The problem at this site is to cover a hydrophobic patch while satisfying the charged and polar groups around it. The target is a HicB family antitoxin from a type II toxin-antitoxin system of Candidatus Roizmanbacteria, possibly one domain of the full protein. The binder is a nanobody. All structures and binding outcomes here are computational estimates, and none has been measured.

Target sequence: MNKGKMLSYTVMYQKAQEGGFTAFVPALSGCHTQGETFEETESNVREAIELYIESITADNKEIPNESTVLQSTIQIQYPLAI

Starting nanobody: QVQLVESGGGLVQAGGSLRLSCAASGFSISTYAMRWYRQAPGKEREWVAAIAARGGITYYADSVKGRFTISRDNAKNTVYLQMNSLKPEDTAVYYCNVRTTYGDDSYLNYWGQGTQVTVSA

Predicted structure:
Amino acid sequence: MNKGKMLSYTVMYQKAQEGGFTAFVPALSGCHTQGETFEETESNVREAIELYIESITADNKEIPNESTVLQSTIQIQYPLAI
Amino acid sequence: QVQLVESGGGLVQAGGSLRLSCAASGFSISTYAMRWYRQAPGKEREWVAAIAARGGITYYADSVKGRFTISRDNAKNTVYLQMNSLKPEDTAVYYCNVRTTYGDDSYLNYWGQGTQVTVSA
Repeated sequence: MNKGKMLSYTVMYQKAQEGGFTAFVPALSGCHTQGETFEETESNVREAIELYIESITADNKEIPNESTVLQSTIQIQYPLAI
Repeated sequence: QVQLVESGGGLVQAGGSLRLSCAASGFSISTYAMRWYRQAPGKEREWVAAIAARGGITYYADSVKGRFTISRDNAKNTVYLQMNSLKPEDTAVYYCNVRTTYGDDSYLNYWGQGTQVTVSA
């Protein structure tokens, strides 16, 4: 491993309806995984991210930068007016 | 002794299919990501595909995406590469590889001896 650079990515986790968790990485299109526990899913997504970076680097693609990713929460009133 | 043995290569017409196997011994593949590489004559070794240890996650080089499928059978300690719609440019020696991520307590980086795939026009 080179010693110079840490990459940081936001991971979104969600409880699955049947139990367990899913995870995806907004900055890395198609990077996702699942697990039985949150801790397993966190470990699995770390591997998924590492392999994603390996794959795009092998294709000489630029590593995506998450510094411009923005998040917000939008609230709406429900039920909607008829 | 850690060993990776590839098999299943051969001569095939363009448009054909082959299935490669990588039998592992001396360690369990169940906790490691596994990879396929290839090397054509006079070219650098090229990454082809990888499969995560868990979660069923796979990645492919753009040149093979949609045509090749990597899979694993942990009970048989074996990794596979299903190659469909083969093209002459897929001609290469194919290698499987296991390695640990940098910073692991025990370092692994092993290659098989390779299996030749030749795709005729």

Numbering is sequential along each chain, with no antibody scheme applied. The target presents a helical face where L51 and Y52 sit among the acidic E47 and E54, with a strand carrying H32 and T33 alongside. The nanobody's A33, W47 and Y59 rest on this face, R35 and R99 form salt bridges with target E54, and I57 lies against the strand. Each mutant is built on the best design so far, and its changes are kept only if predicted binding improves.

The first mutant changes A to M at position 33 in CDR1 and R to D at position 99 in CDR3. Next to the starting design, it is predicted to bind worse. M33 extends the alanine's contact with target L51 to E47 and E50, but D99 makes no lasting contact, and the binder's I57 slips off target H32. Trading a salt bridge for a like charge near E54 is a plausible cost, though the two changes are not separated.

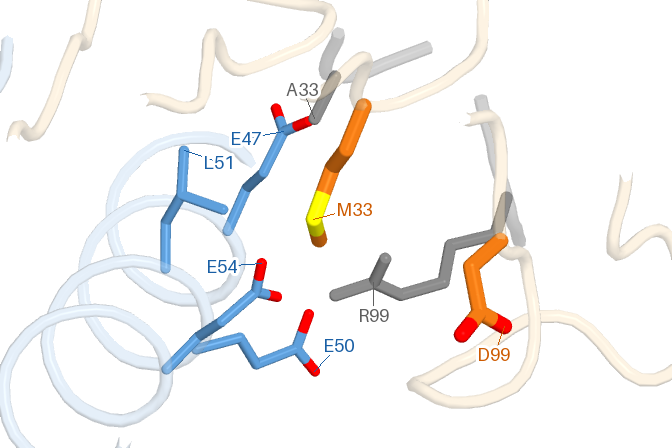
A to M at 33 and R to D at 99 near target E47, E50, L51 and E54, with old side chains gray, new ones orange and target residues blue. Each close-up shows one of several predicted models, with close polar atoms joined by dashes; the description keeps to bonds found in a majority of the models.

With A to M at position 33 and G to P at position 55 in CDR2, the target is engaged far worse in the prediction. No reliable bound arrangement emerges. G55 only grazes target T33 and N44, so proline may be distorting a loop that relies on glycine's backbone freedom, but the methionine could contribute too.

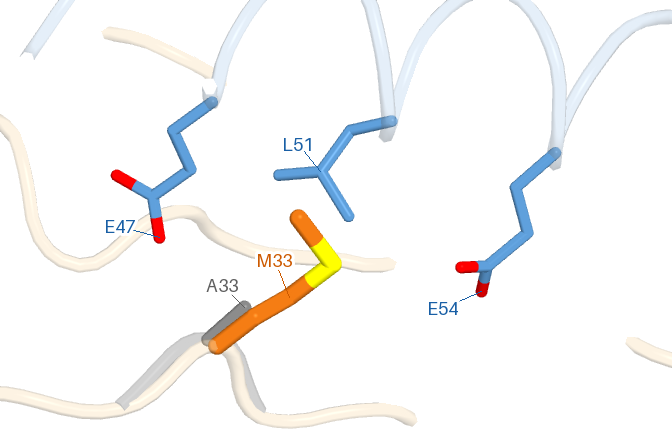
A to M at 33, laid onto the earlier design's pose, with target E47, L51 and E54.

After G to Y at position 103 and L to I at position 108, the predicted affinity is about the same. Neither CDR3 position holds a steady contact before or after, which probably explains the indifference. Elsewhere, the binder's R54 swaps a hydrogen bond to target N44 for packing. The starting design stays.

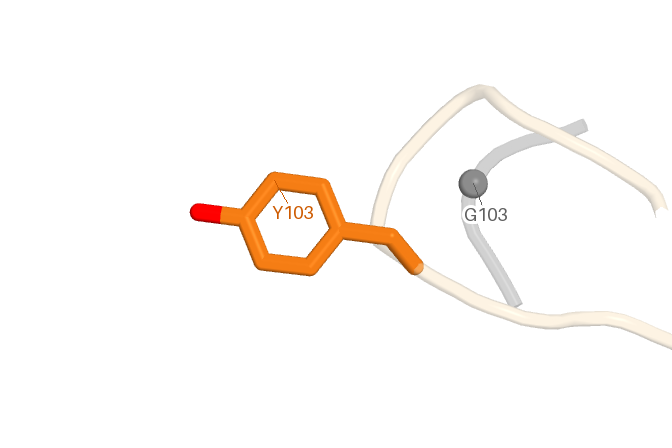
G to Y at 103, with the old binder laid onto the new pose and no target residue close enough to draw.

For A to P at position 33, A to S at position 53 and R to K at position 54, the computed verdict is a gain. P33 covers target E47 as well as L51. In CDR2, S53 keeps the backbone hydrogen bond to E47 and adds another through its hydroxyl. K54 gives up arginine's hydrogen bonds to target S43 and N44 and simply rests on N44, while the binder's A52 loosens from E47. A better fit around E47 may outweigh these losses, although no change can be credited alone. All three are carried forward.

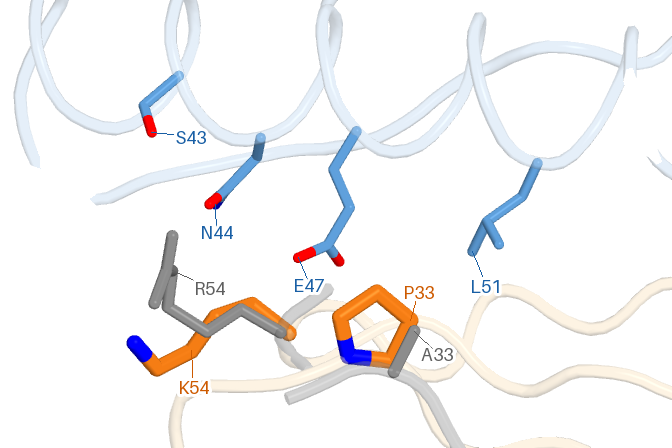
R to K at 54 and A to P at 33, with target S43, N44, E47 and L51.

Changing P to I at position 33 and Y to D at position 59 greatly weakens the predicted interaction. The model cannot place this mutant with confidence. Y59, in CDR2, had lain across target L51, Y52 and S55 and hydrogen-bonded to the backbone of A48. Aspartate is short and costly to bury there, and isoleucine may fit differently from proline against E47 and L51.

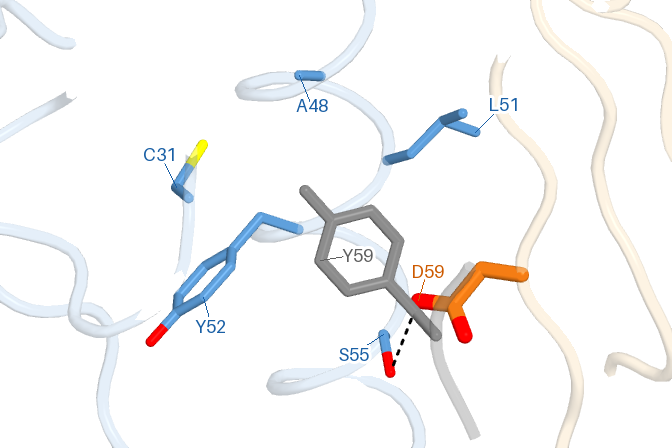
Y to D at 59, with target C31, A48, L51, Y52 and S55.

With T to H at position 31 in CDR1, Y to W at position 59 and R to L at position 99, modelled binding comes out far weaker than for the best design so far. There is no trustworthy complex to inspect. T31 had only brushed target E47, so the other changes are likelier causes: tryptophan is bulkier than tyrosine and lacks its hydroxyl, and leucine cannot pair with E54.

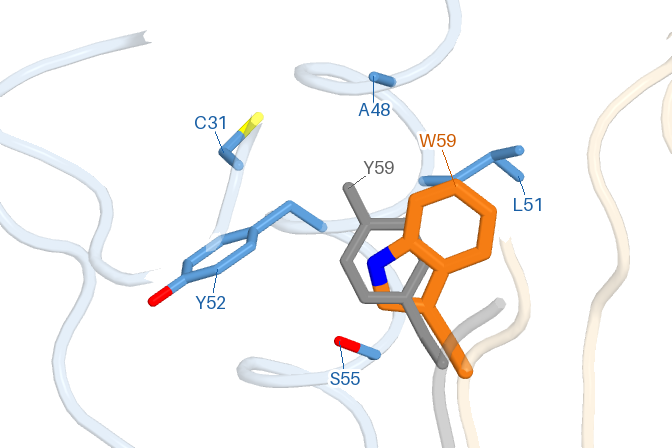
Y to W at 59, with target C31, A48, L51, Y52 and S55.

Next to the best design so far, the mutant with R to E at position 35 in CDR1, I to V at position 57 in CDR2 and Y to S at position 59 is predicted to bind far worse. Its placement is uncertain. Glutamate would repel target E54 where arginine attracted it, valine shortens the side chain against H32 and T33, and serine removes the ring from L51 and Y52. Any of these could matter.

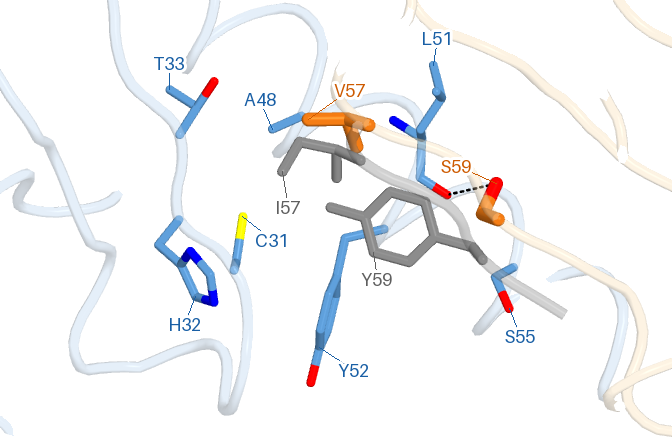
Y to S at 59 and I to V at 57, with target C31, H32, T33, A48, L51, Y52 and S55.

With T to R at position 31, I to A at position 57 and Y to N at position 59 in place, the target is expected to be engaged less well. R31 finds no steady partner, and A57 leaves the strand for target A48. N59 keeps only the contact with S55, and the binder's K54 comes off N44. Uncovering L51 and Y52 is a likely part of the loss.

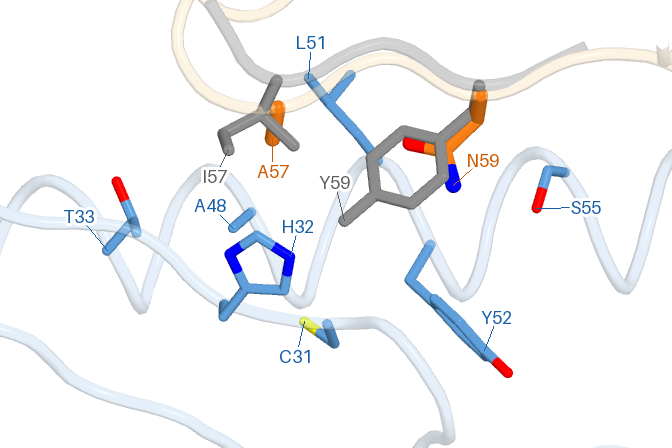
Y to N at 59 and I to A at 57, with target C31, H32, T33, A48, L51, Y52 and S55.

After I to P at position 57, Y to H at position 59 and R to F at position 99, the computed affinity is much lower. H59 still covers target L51, Y52 and S55 but loses the hydrogen bond to A48. P57 hardly reaches H32 and A48, F99 merely skims E54, and K54 again leaves target N44. A ring at 59 appears insufficient when these other contacts go.

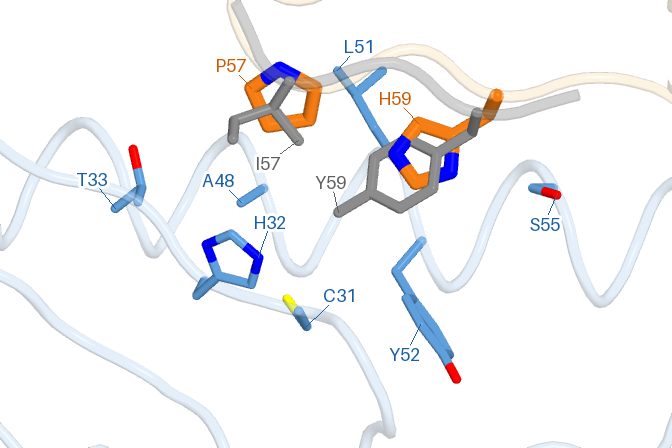
Y to H at 59 and I to P at 57, with target C31, H32, T33, A48, L51, Y52 and S55.

The binding prediction for A to H at position 52 and I to N at position 57, both in CDR2, is a gain. A52 had been barely within reach of target E47 and L51. Histidine fills that space, packing against N44, E47, A48 and L51 and hydrogen-bonding to E47 and the backbone of N44. N57 replaces packing on the strand with a hydrogen bond to the backbone of H32. Both side chains seem suited to a partly polar surface, and they enter the best design so far together.

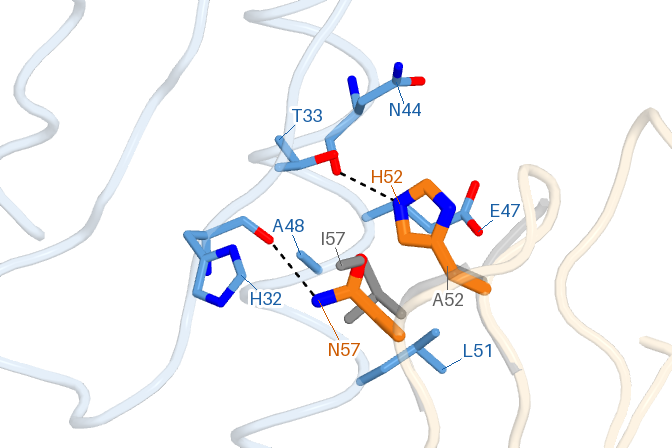
A to H at 52 and I to N at 57, with target H32, T33, N44, E47, A48 and L51.

Changing A to T at position 50 in CDR2 and R to I at position 99 sharply weakens the modelled interaction. No dependable docking results. Isoleucine cannot keep the salt bridge to target E54, and threonine adds a branch where A50 just reached L51 and E54, possibly crowding them.

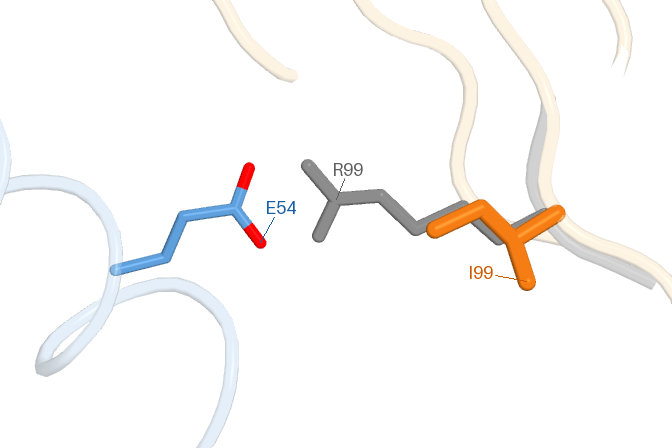
R to I at 99, laid onto the earlier design's pose, with target E54.

With S to I at position 53, R to T at position 99 and D to E at position 105 in CDR3, predicted binding comes out much weaker. The bound geometry is unresolved. Isoleucine lacks the hydroxyl that serine offered target E47, and threonine lacks the charge for E54. Lengthening D105, which rests on target M1 in the best design so far, looks the mildest of the three.

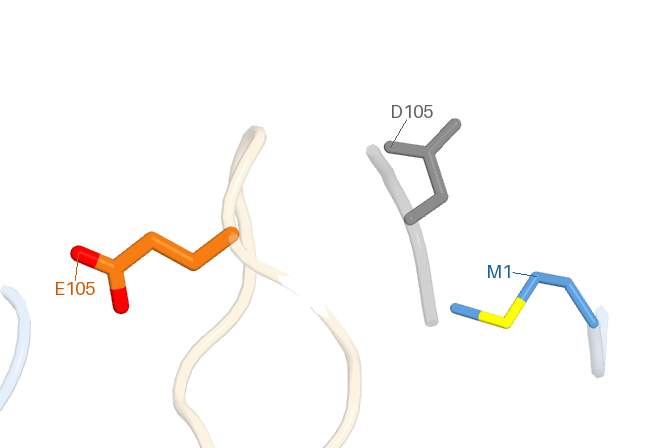
D to E at 105, laid onto the earlier design's pose, with target M1.

Next to the best design so far, the mutant with R to Y at position 35 and I to Y at position 51 in CDR2 binds far worse in the calculation. It finds no convincing position on the target. R35 had both packed and paired with target E54, and tyrosine cannot replace its charge. I51 scarcely meets target L51, so a large ring there may instead disturb the nanobody's own packing.

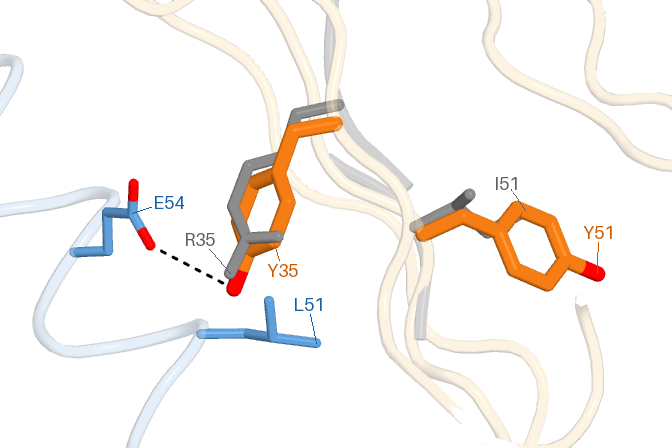
R to Y at 35 and I to Y at 51, with target L51 and E54.

With A to R at position 50, I to L at position 51 and D to F at position 105 in place, predicted engagement is far poorer. The complex is too uncertain for its contacts to explain why. Arginine might seem a natural partner for nearby target E54, but there may be no room for it. The effects of reshaping 51 and placing a ring by target M1 are unknown.

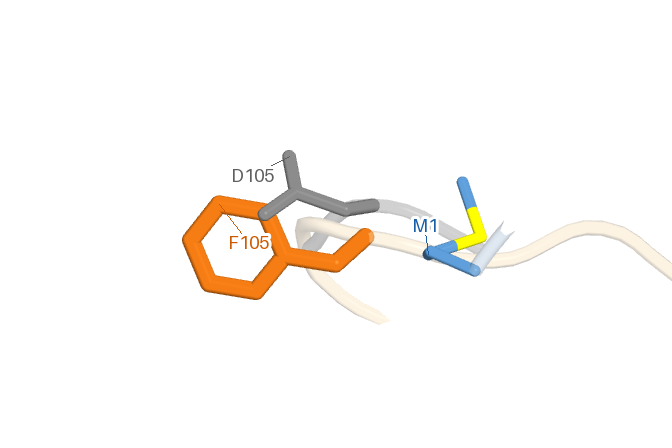
D to F at 105, laid onto the earlier design's pose, with target M1.

After R to K at position 35 and Y to T at position 59, the expected affinity is far lower. No binding mode can be assigned with confidence. Lysine keeps the charge facing target E54 but loses arginine's flat, multi-donor head. Threonine is probably too short to cover L51 and Y52 or reach the A48 backbone, so lysine cannot be judged separately.

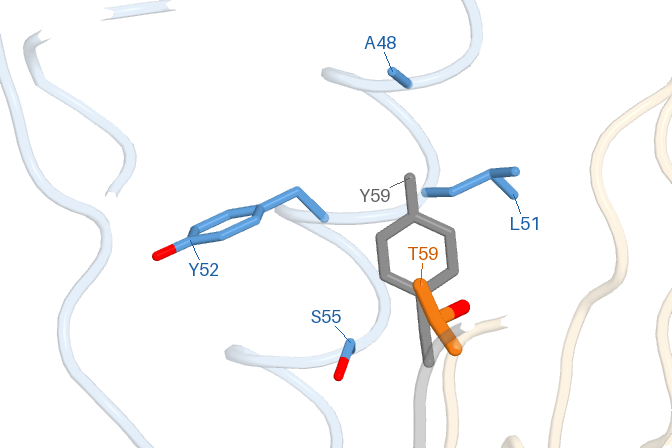
Y to T at 59, with target A48, L51, Y52 and S55.

For T to S at position 31 and G to D at position 55, the predicted result is a gain. Position 31 has no steady contact either way. D55 hydrogen-bonds to target T33 where glycine offered no lasting contact, while the binder's Y59 loses its hydrogen bond to A48. The added hold on the strand is the likelier source of the gain, though it is not tested alone. Both changes are kept.

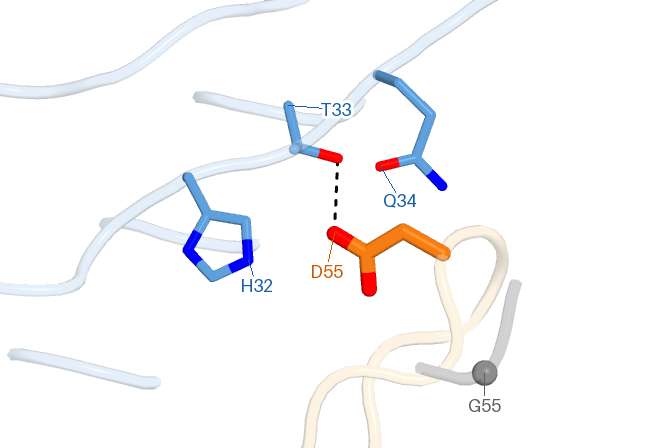
G to D at 55, with the old binder laid onto the new pose, and target H32, T33 and Q34.

This mutant is the best overall, with a confidently modelled interface and far better predicted binding than the start. It carries S31, P33, H52, S53, K54, D55 and N57.

Final nanobody: QVQLVESGGGLVQAGGSLRLSCAASGFSISSYPMRWYRQAPGKEREWVAAIHSKDGNTYYADSVKGRFTISRDNAKNTVYLQMNSLKPEDTAVYYCNVRTTYGDDSYLNYWGQGTQVTVSA

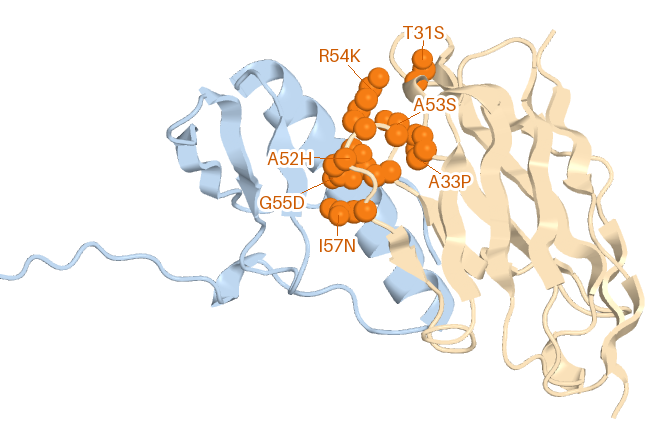
The whole final complex, with the target pale blue, the binder pale orange and side chains that differ from the start as orange spheres.

The predictions favor a binder that meets target E54 with arginines at 35 and 99 and covers L51 and Y52 with tyrosine at 59. Every mutant replacing one of these fares worse, although always with other changes present. Framework W47, against target E54, S55 and A58, and D62, paired with target K61, also carry the interface but are never varied.

Around target N44 and E47, the predictions favor compact proline at 33, histidine at 52 and a hydroxyl at 53. Along the strand, they favor short hydrogen-bonding side chains: aspartate at 55 for T33 and asparagine at 57 for the H32 backbone. They argue against neutral or acidic replacements facing E54 and against shrinking 59 and, more tentatively, against added bulk at 50 and 51 or proline at 55.